Designing a minibinder against a winged helix-turn-helix protein

Target, a winged helix-turn-helix domain-containing protein from Hyphomicrobiales: MSNTVSMLAALKWLRNRNGDGVFDRNHVLTAAGERAPIMRSTWSKLEKAGLVEFYLNRRRLRVTADGLAIDLAKISESEPA

Starting binder: SALEAALEAIASMGLTPKEKRIYRRLKRNGPVSESDIEALLDRIMRRRAAGGEKEEEEEEEEED

Modelled complex:
């Protein structure tokens, strides 16, 4: 299993959706009106790496400047299409 | 490959000379394993988190 690939795919997913999302009361991240079936552990890995950050009492998630700068052109978004 | 794409994305984050040597070794020596990429990424991310605030290491000693 590619933890790094999955983590980068999730980052690209969020970057493609305004780079900002909110967890609803079901603890599902929603960004640009789309729910992300991505585990919280994946977002936590991104936070630990400094590529995303939680804010507003950890109810919202946004991509950091470092997360916006990483070149994800070759990464396939693992989106729930 | 997806692992090679991940390696290139990681390289785009900016590598120190030490990390660039690791990257070159991984790229040269054959198929990149998930463990090797994860270890390199984790090293980079930990270093950037610590080095992103140059002054915070000085504050770290205030508590001791």
């Amino acid at each position: 299993m590619s933890n790094t690939v999955s983590m980068l795919a999730a980052l690209k997913w969020l970057r493609n959706r305004n780079g900002d999302g909110v967890f609803d009361r079901n603890h599902v991240l929603t960004a640009a009106g789309e729910r992300a079936p991505i585990m919280r552990s994946t977002w936590s890995k991104l936070e630990k790496a400094g590529l995303v950050e939680f804010y507003l009492n950890r109810r919202r998630l946004r991509v950091t400047a470092d997360g916006l700068a990483i070149d994800l052109a070759k990464i396939s978004e693992s989106e729930p299409a | 490959s997806a692992l090679e794409a991940a390696l290139e994305a990681i390289a785009s984050m900016g590598l120190t000379p030490k990390e660039k040597r690791i990257y070159r070794r991984l790229k040269r020596n054959g198929p990149v394993s998930e463990s090797d990429i994860e270890a390199l990424l984790d090293r980079i991310m930990r270093r950037r988190a610590a080095g992103g605030e140059k002054e915070e290491e000085e504050e770290e000693e205030e508590e001791d």

All structures and effects on binding described here come from computer prediction, not from laboratory measurement.

1. Problem: If you try A9L in the binder's first helix, what predicted outcome do you anticipate? Solution: A large decline. A9 rests against target I70, but with leucine there the complex cannot be modelled reliably, perhaps for lack of room. The starting binder remains the working design, the best so far and the basis for the next variant.

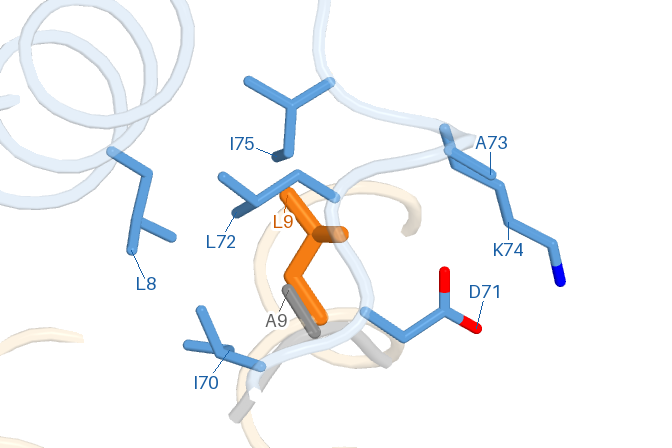
A9L laid onto the earlier design's pose near target L8, I70 and I75, with the old side chain gray, the new one orange and target residues blue. In every panel, a dashed line is a polar contact in that particular model; the text follows the consensus of the predictions, so the two can differ.

2. Problem: Is the L41M variant, altered in the binder's third helix, predicted to bind more tightly than the working design? Solution: Yes, more tightly. L41 only grazes target T4 and M7, whereas the longer, unbranched methionine settles against T4. Binder E38 also gains a hydrogen bond to that threonine's backbone, and binder A9 meets target L8. L41M joins the working design.

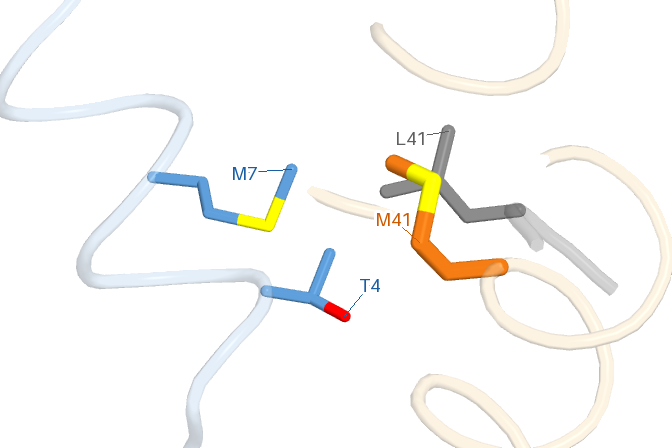
L41M beside target T4 and M7.

3. Problem: Is it true that E38Y leaves predicted binding unaffected? Solution: No, it drops. Binder E38, in helix 3, hydrogen-bonds to target S2 and T4 and to the backbone of N3 and T4. These residues begin a helix, where exposed backbone NH groups generally welcome a carboxylate. Tyrosine loses those bonds and only brushes T4, which probably explains the drop. E38 stays.

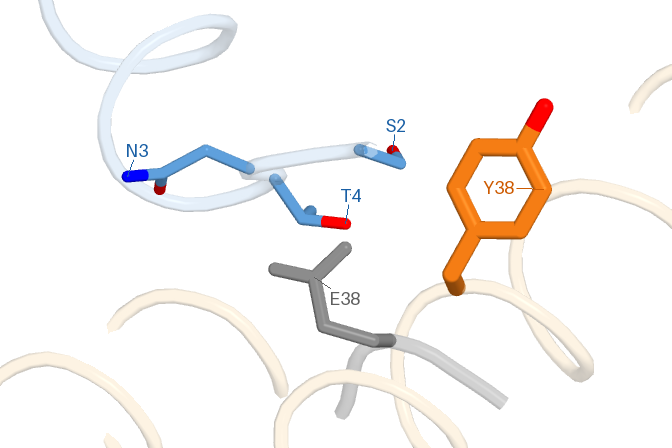
E38Y beside target S2, N3 and T4.

4. Problem: What happens to modelled binding if we go with A9V? Solution: It gets weaker. Binder A9 now touches target L8 and I75, and valine adds I70 and L72. However, binder S12 loses its hold on target D71, including a backbone hydrogen bond. The added bulk may nudge helix 1 out of place. Alanine stays.

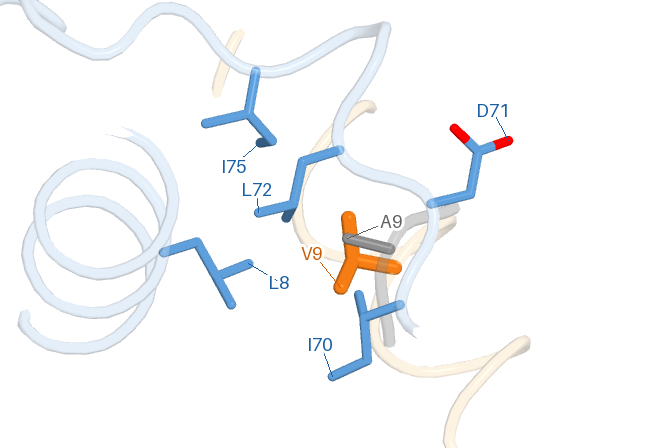
A9V among target L8, I70, D71, L72 and I75.

5. Problem: If you try I37V in the binder's third helix, what do you expect of the prediction? Solution: Essentially no change. Both side chains lean on target T4, so isoleucine's extra carbon seems dispensable. Binder A9 loses contact with target L8 at no evident cost. The working design keeps I37.

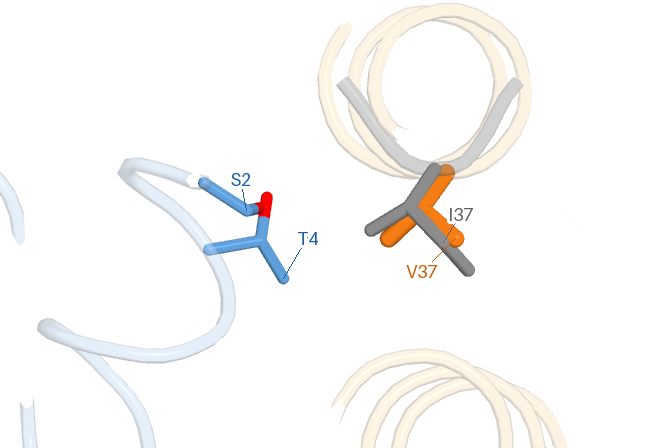
I37V near target S2 and T4.

6. Problem: Is a variant combining S12Q, G14P and I37V predicted to bind more tightly than the working design? Solution: Yes, much more tightly. In helix 1, Q12 keeps serine's hydrogen bond to the target's D71 backbone and also reaches I70. In the following loop, P14 meets target D66, where glycine had no steady partner, and may stiffen the chain. V37 still touches target T4. Since I37V alone was neutral, the gain probably involves the other substitutions, though their shares are unknown. All three are carried forward.

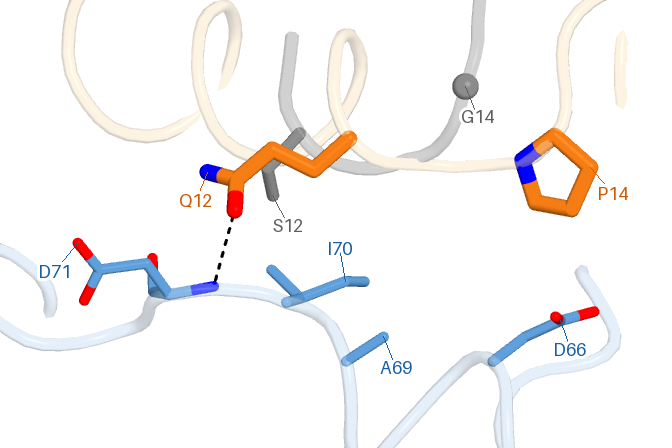
S12Q and G14P beside target D66, A69, I70 and D71.

7. Problem: Is it true that M13L, V37I and E55K together leave predicted binding unaffected? Solution: No, it drops sharply. Binder M13, in the loop after helix 1, lies against target L51, and leucine touches both L51 and I70. Position 37 keeps target T4, and loop position 55 has no steady partner either way. Binder R48 gains a salt bridge to target D66 but loses its hydrogen bond to the target's K48 backbone. This variant cannot single out a cause, and none of its substitutions is kept.

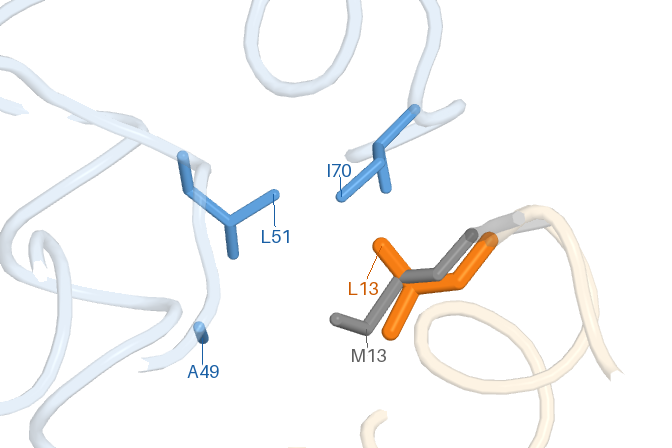
M13L near target A49, L51 and I70.

8. Problem: What happens to computed binding if we go with M13N? Solution: It gets much weaker. Methionine gives target L51 a hydrophobic partner, and with asparagine no dependable binding arrangement emerges. A short polar amide is probably a poor match for this greasy spot. M13 stays.

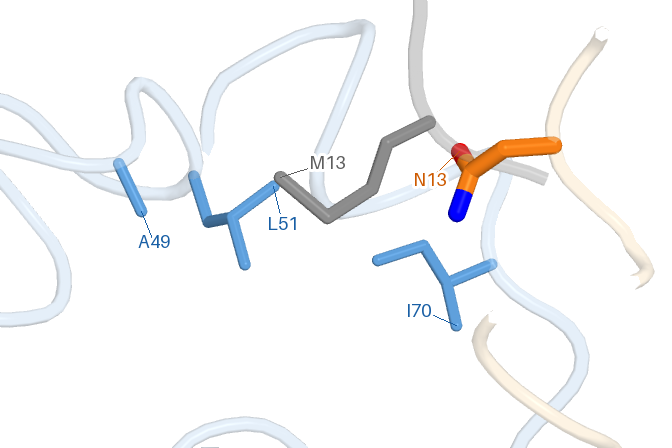
M13N near target A49, L51 and I70.

9. Problem: If you try M45Y in the binder's third helix, what predicted outcome do you anticipate? Solution: Essentially no change. Tyrosine lies against target K45, K48 and A49, just as methionine does, suggesting a site open enough to take a ring. The working design retains M45.

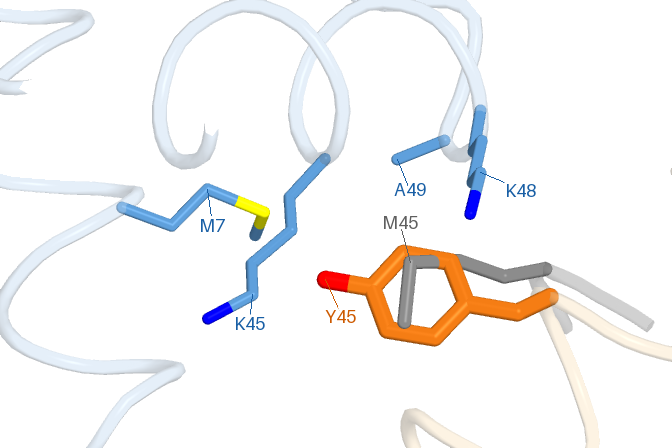
M45Y beside target M7, K45, K48 and A49.

10. Problem: Is the Q12K variant predicted to bind more tightly than the working design? Solution: No, far less tightly. Lysine still touches target I70 and D71, but lacks the hydrogen bond to the D71 backbone that both serine and glutamine make. That bond appears to matter more than placing a positive charge near the aspartate. Q12 stays.

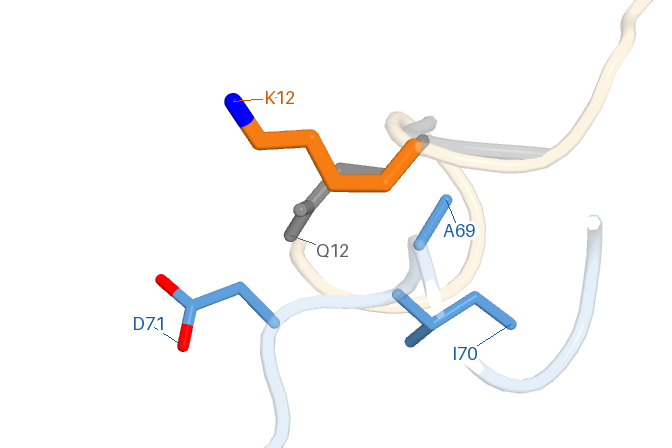
Q12K beside target A69, I70 and D71.

11. Problem: Is it true that A9L, made in the current working design, leaves predicted binding unaffected? Solution: No, it falls steeply. Alanine touches target L8, while leucine also reaches I70, L72 and I75. Binder A5, a turn away, loses target I75. As with valine, the wider contact may reflect crowding rather than a better fit. A9 stays.

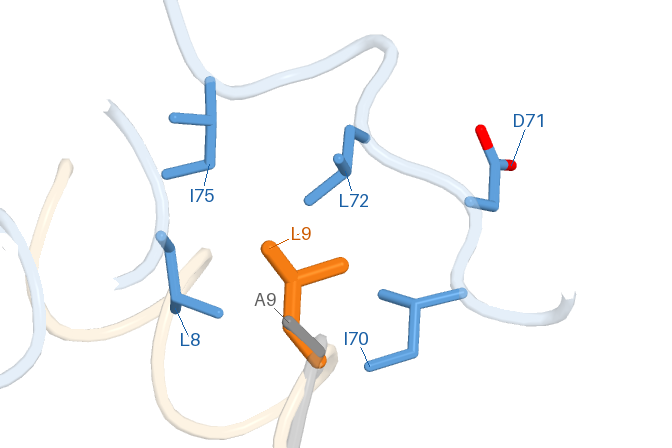
A9L among target L8, I70, D71, L72 and I75.

12. Problem: What happens to modelled binding if we go with M13L alone? Solution: It gets much weaker, so this substitution could by itself account for variant 7. Leucine keeps target L51 and adds I70, but binder A5 loses target I75, binder P14 loses target D66, and binder R48 again trades its backbone hydrogen bond for the salt bridge. The branched side chain may shift how the whole binder sits. M13 is retained.

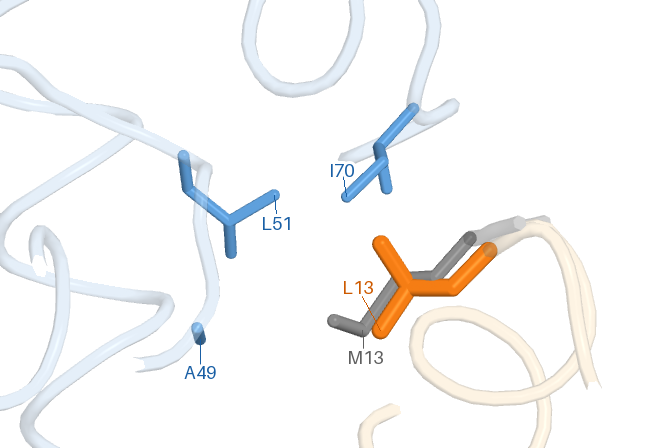
M13L near target A49, L51 and I70.

13. Problem: If you try A6I, E38R and M41Q together, what do you expect of the prediction? Solution: A large decline, with no trustworthy model of the complex. Isoleucine adds bulk in helix 1, where A6 skims target T4, V5, L8 and I75. Arginine removes the carboxylate bonded to target S2, N3 and T4, and glutamine brings polarity against target T4 and M7. Any of these could contribute, and none is kept.

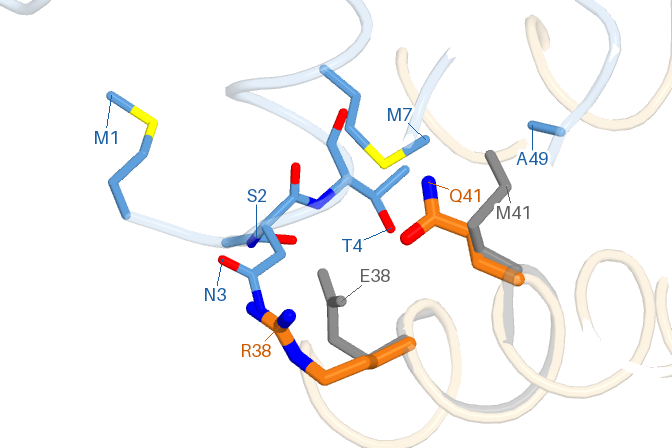
E38R and M41Q laid onto the earlier design's pose near target S2, N3, T4 and M7.

14. Problem: Is a variant with A9F, M13T and M45E predicted to bind more tightly than the working design? Solution: No, far less tightly, and its position on the target is uncertain. Phenylalanine puts a large ring beside target L8, threonine shortens the partner of target L51, and glutamate brings charge near target K45 and K48. Earlier variants make binder positions 9 and 13 plausible suspects, but the effects cannot be separated. The working design stands.

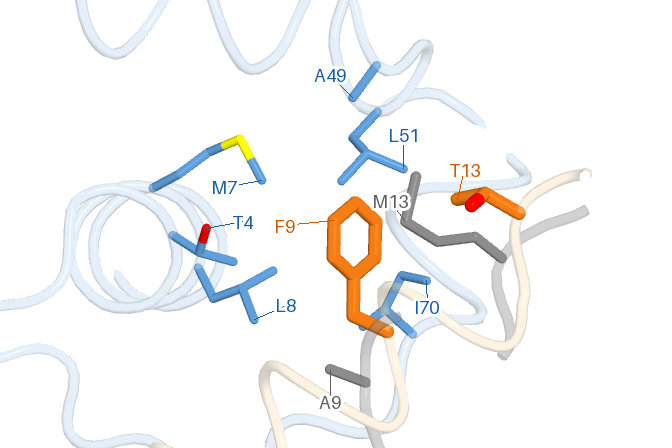
A9F and M13T near target T4, M7, L8, A49, L51 and I70.

15. Problem: Is it true that M45S leaves predicted binding unaffected? Solution: Yes, essentially unaffected. Serine gives up target K45 but still touches K48 and A49, so size seems to matter little here. Binder R48 makes the same trade as in variant 12, suggesting that the trade alone does not explain that decline. M45 remains.

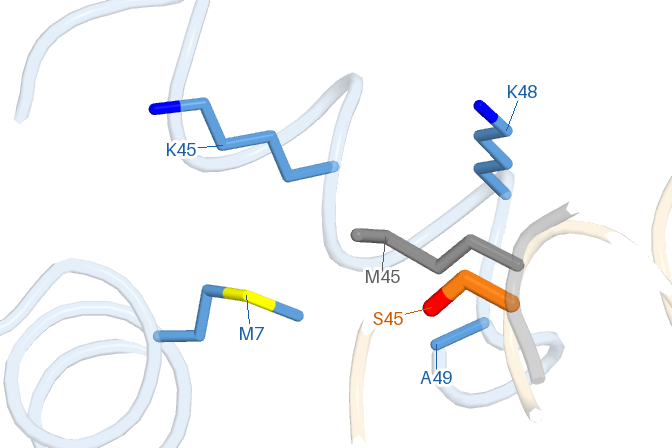
M45S beside target M7, K45, K48 and A49.

16. Problem: What happens to computed binding if we go with M13V? Solution: It gets much weaker. Valine touches target I70 but no longer reaches L51, and binder A5 again loses target I75. Taken with leucine and asparagine, this suggests that the site needs methionine's length and flexibility as well as its hydrophobicity. M13 stays.

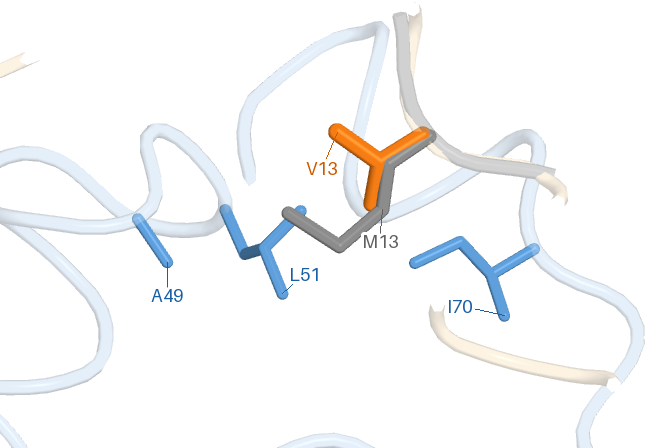
M13V near target A49, L51 and I70.

17. Problem: If you try E38D, what predicted outcome do you anticipate? Solution: An improvement. Aspartate preserves the hydrogen bonds to target S2 and T4 and to the backbone of N3 and T4, while lying less closely against S2. The contacts do not explain the gain, though a shorter side chain may lose less freedom on binding. E38D enters the working design.

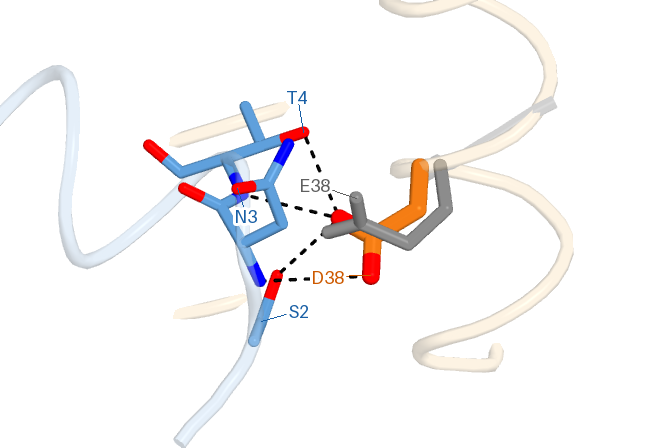
E38D beside target S2, N3 and T4.

18. Problem: Is the M41V variant predicted to bind more tightly than the working design? Solution: No, less tightly. Valine still touches target T4 and M7, but binder D38 loses its contact and backbone hydrogen bond with target N3, and binder A5 loses target I75. Like leucine, this shorter, branched residue may seat helix 3 less well. M41 stays.

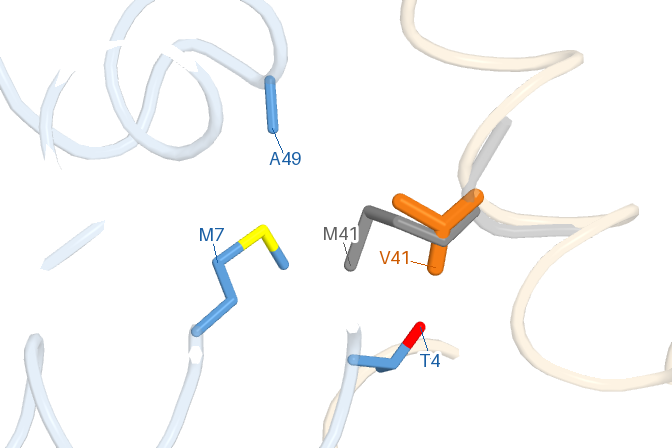
M41V near target T4, M7 and A49.

The best design overall is variant 17, carrying S12Q, G14P, I37V, E38D and L41M. Its interface is modelled with confidence, and it is predicted to bind far better than the starting binder.

Final binder: SALEAALEAIAQMPLTPKEKRIYRRLKRNGPVSESDVDALMDRIMRRRAAGGEKEEEEEEEEED

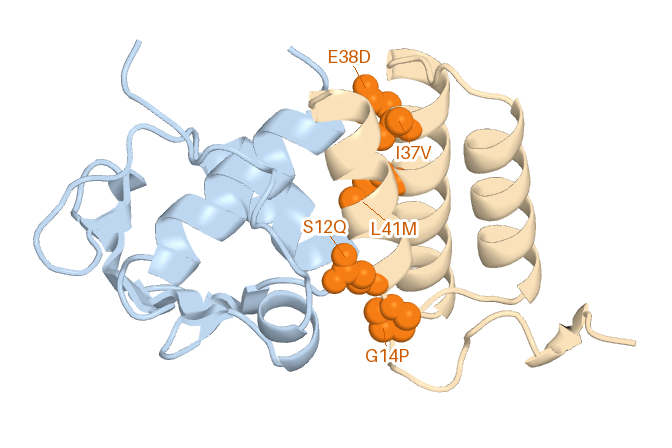
The final complex, with the target pale blue, the binder pale orange and side chains that differ from the start shown as orange spheres.

At the start of the target's first helix, the predictions favor a carboxylate at binder position 38, preferably aspartate, to hydrogen-bond with target S2, N3 and T4. Beside it they favor methionine at binder position 41, against target T4 and M7.

Along the hydrophobic patch formed by target L8, L51, I70 and I75, they favor a small alanine at binder position 9 and a long, flexible methionine at 13. Binder position 12 does best with a neutral polar side chain that bonds to the target's D71 backbone. Glutamine there is favored in combination with proline at 14, next to target D66. Binder position 45 accepts methionine, tyrosine or serine, and 37 accepts isoleucine or valine.

The predictions argue against bulk at binder position 9, lysine at 12, shorter or branched residues at 13 and 41, and tyrosine at 38. Extra hydrophobic contact does not ensure better predicted binding, particularly when neighboring residues lose their own hold on the target.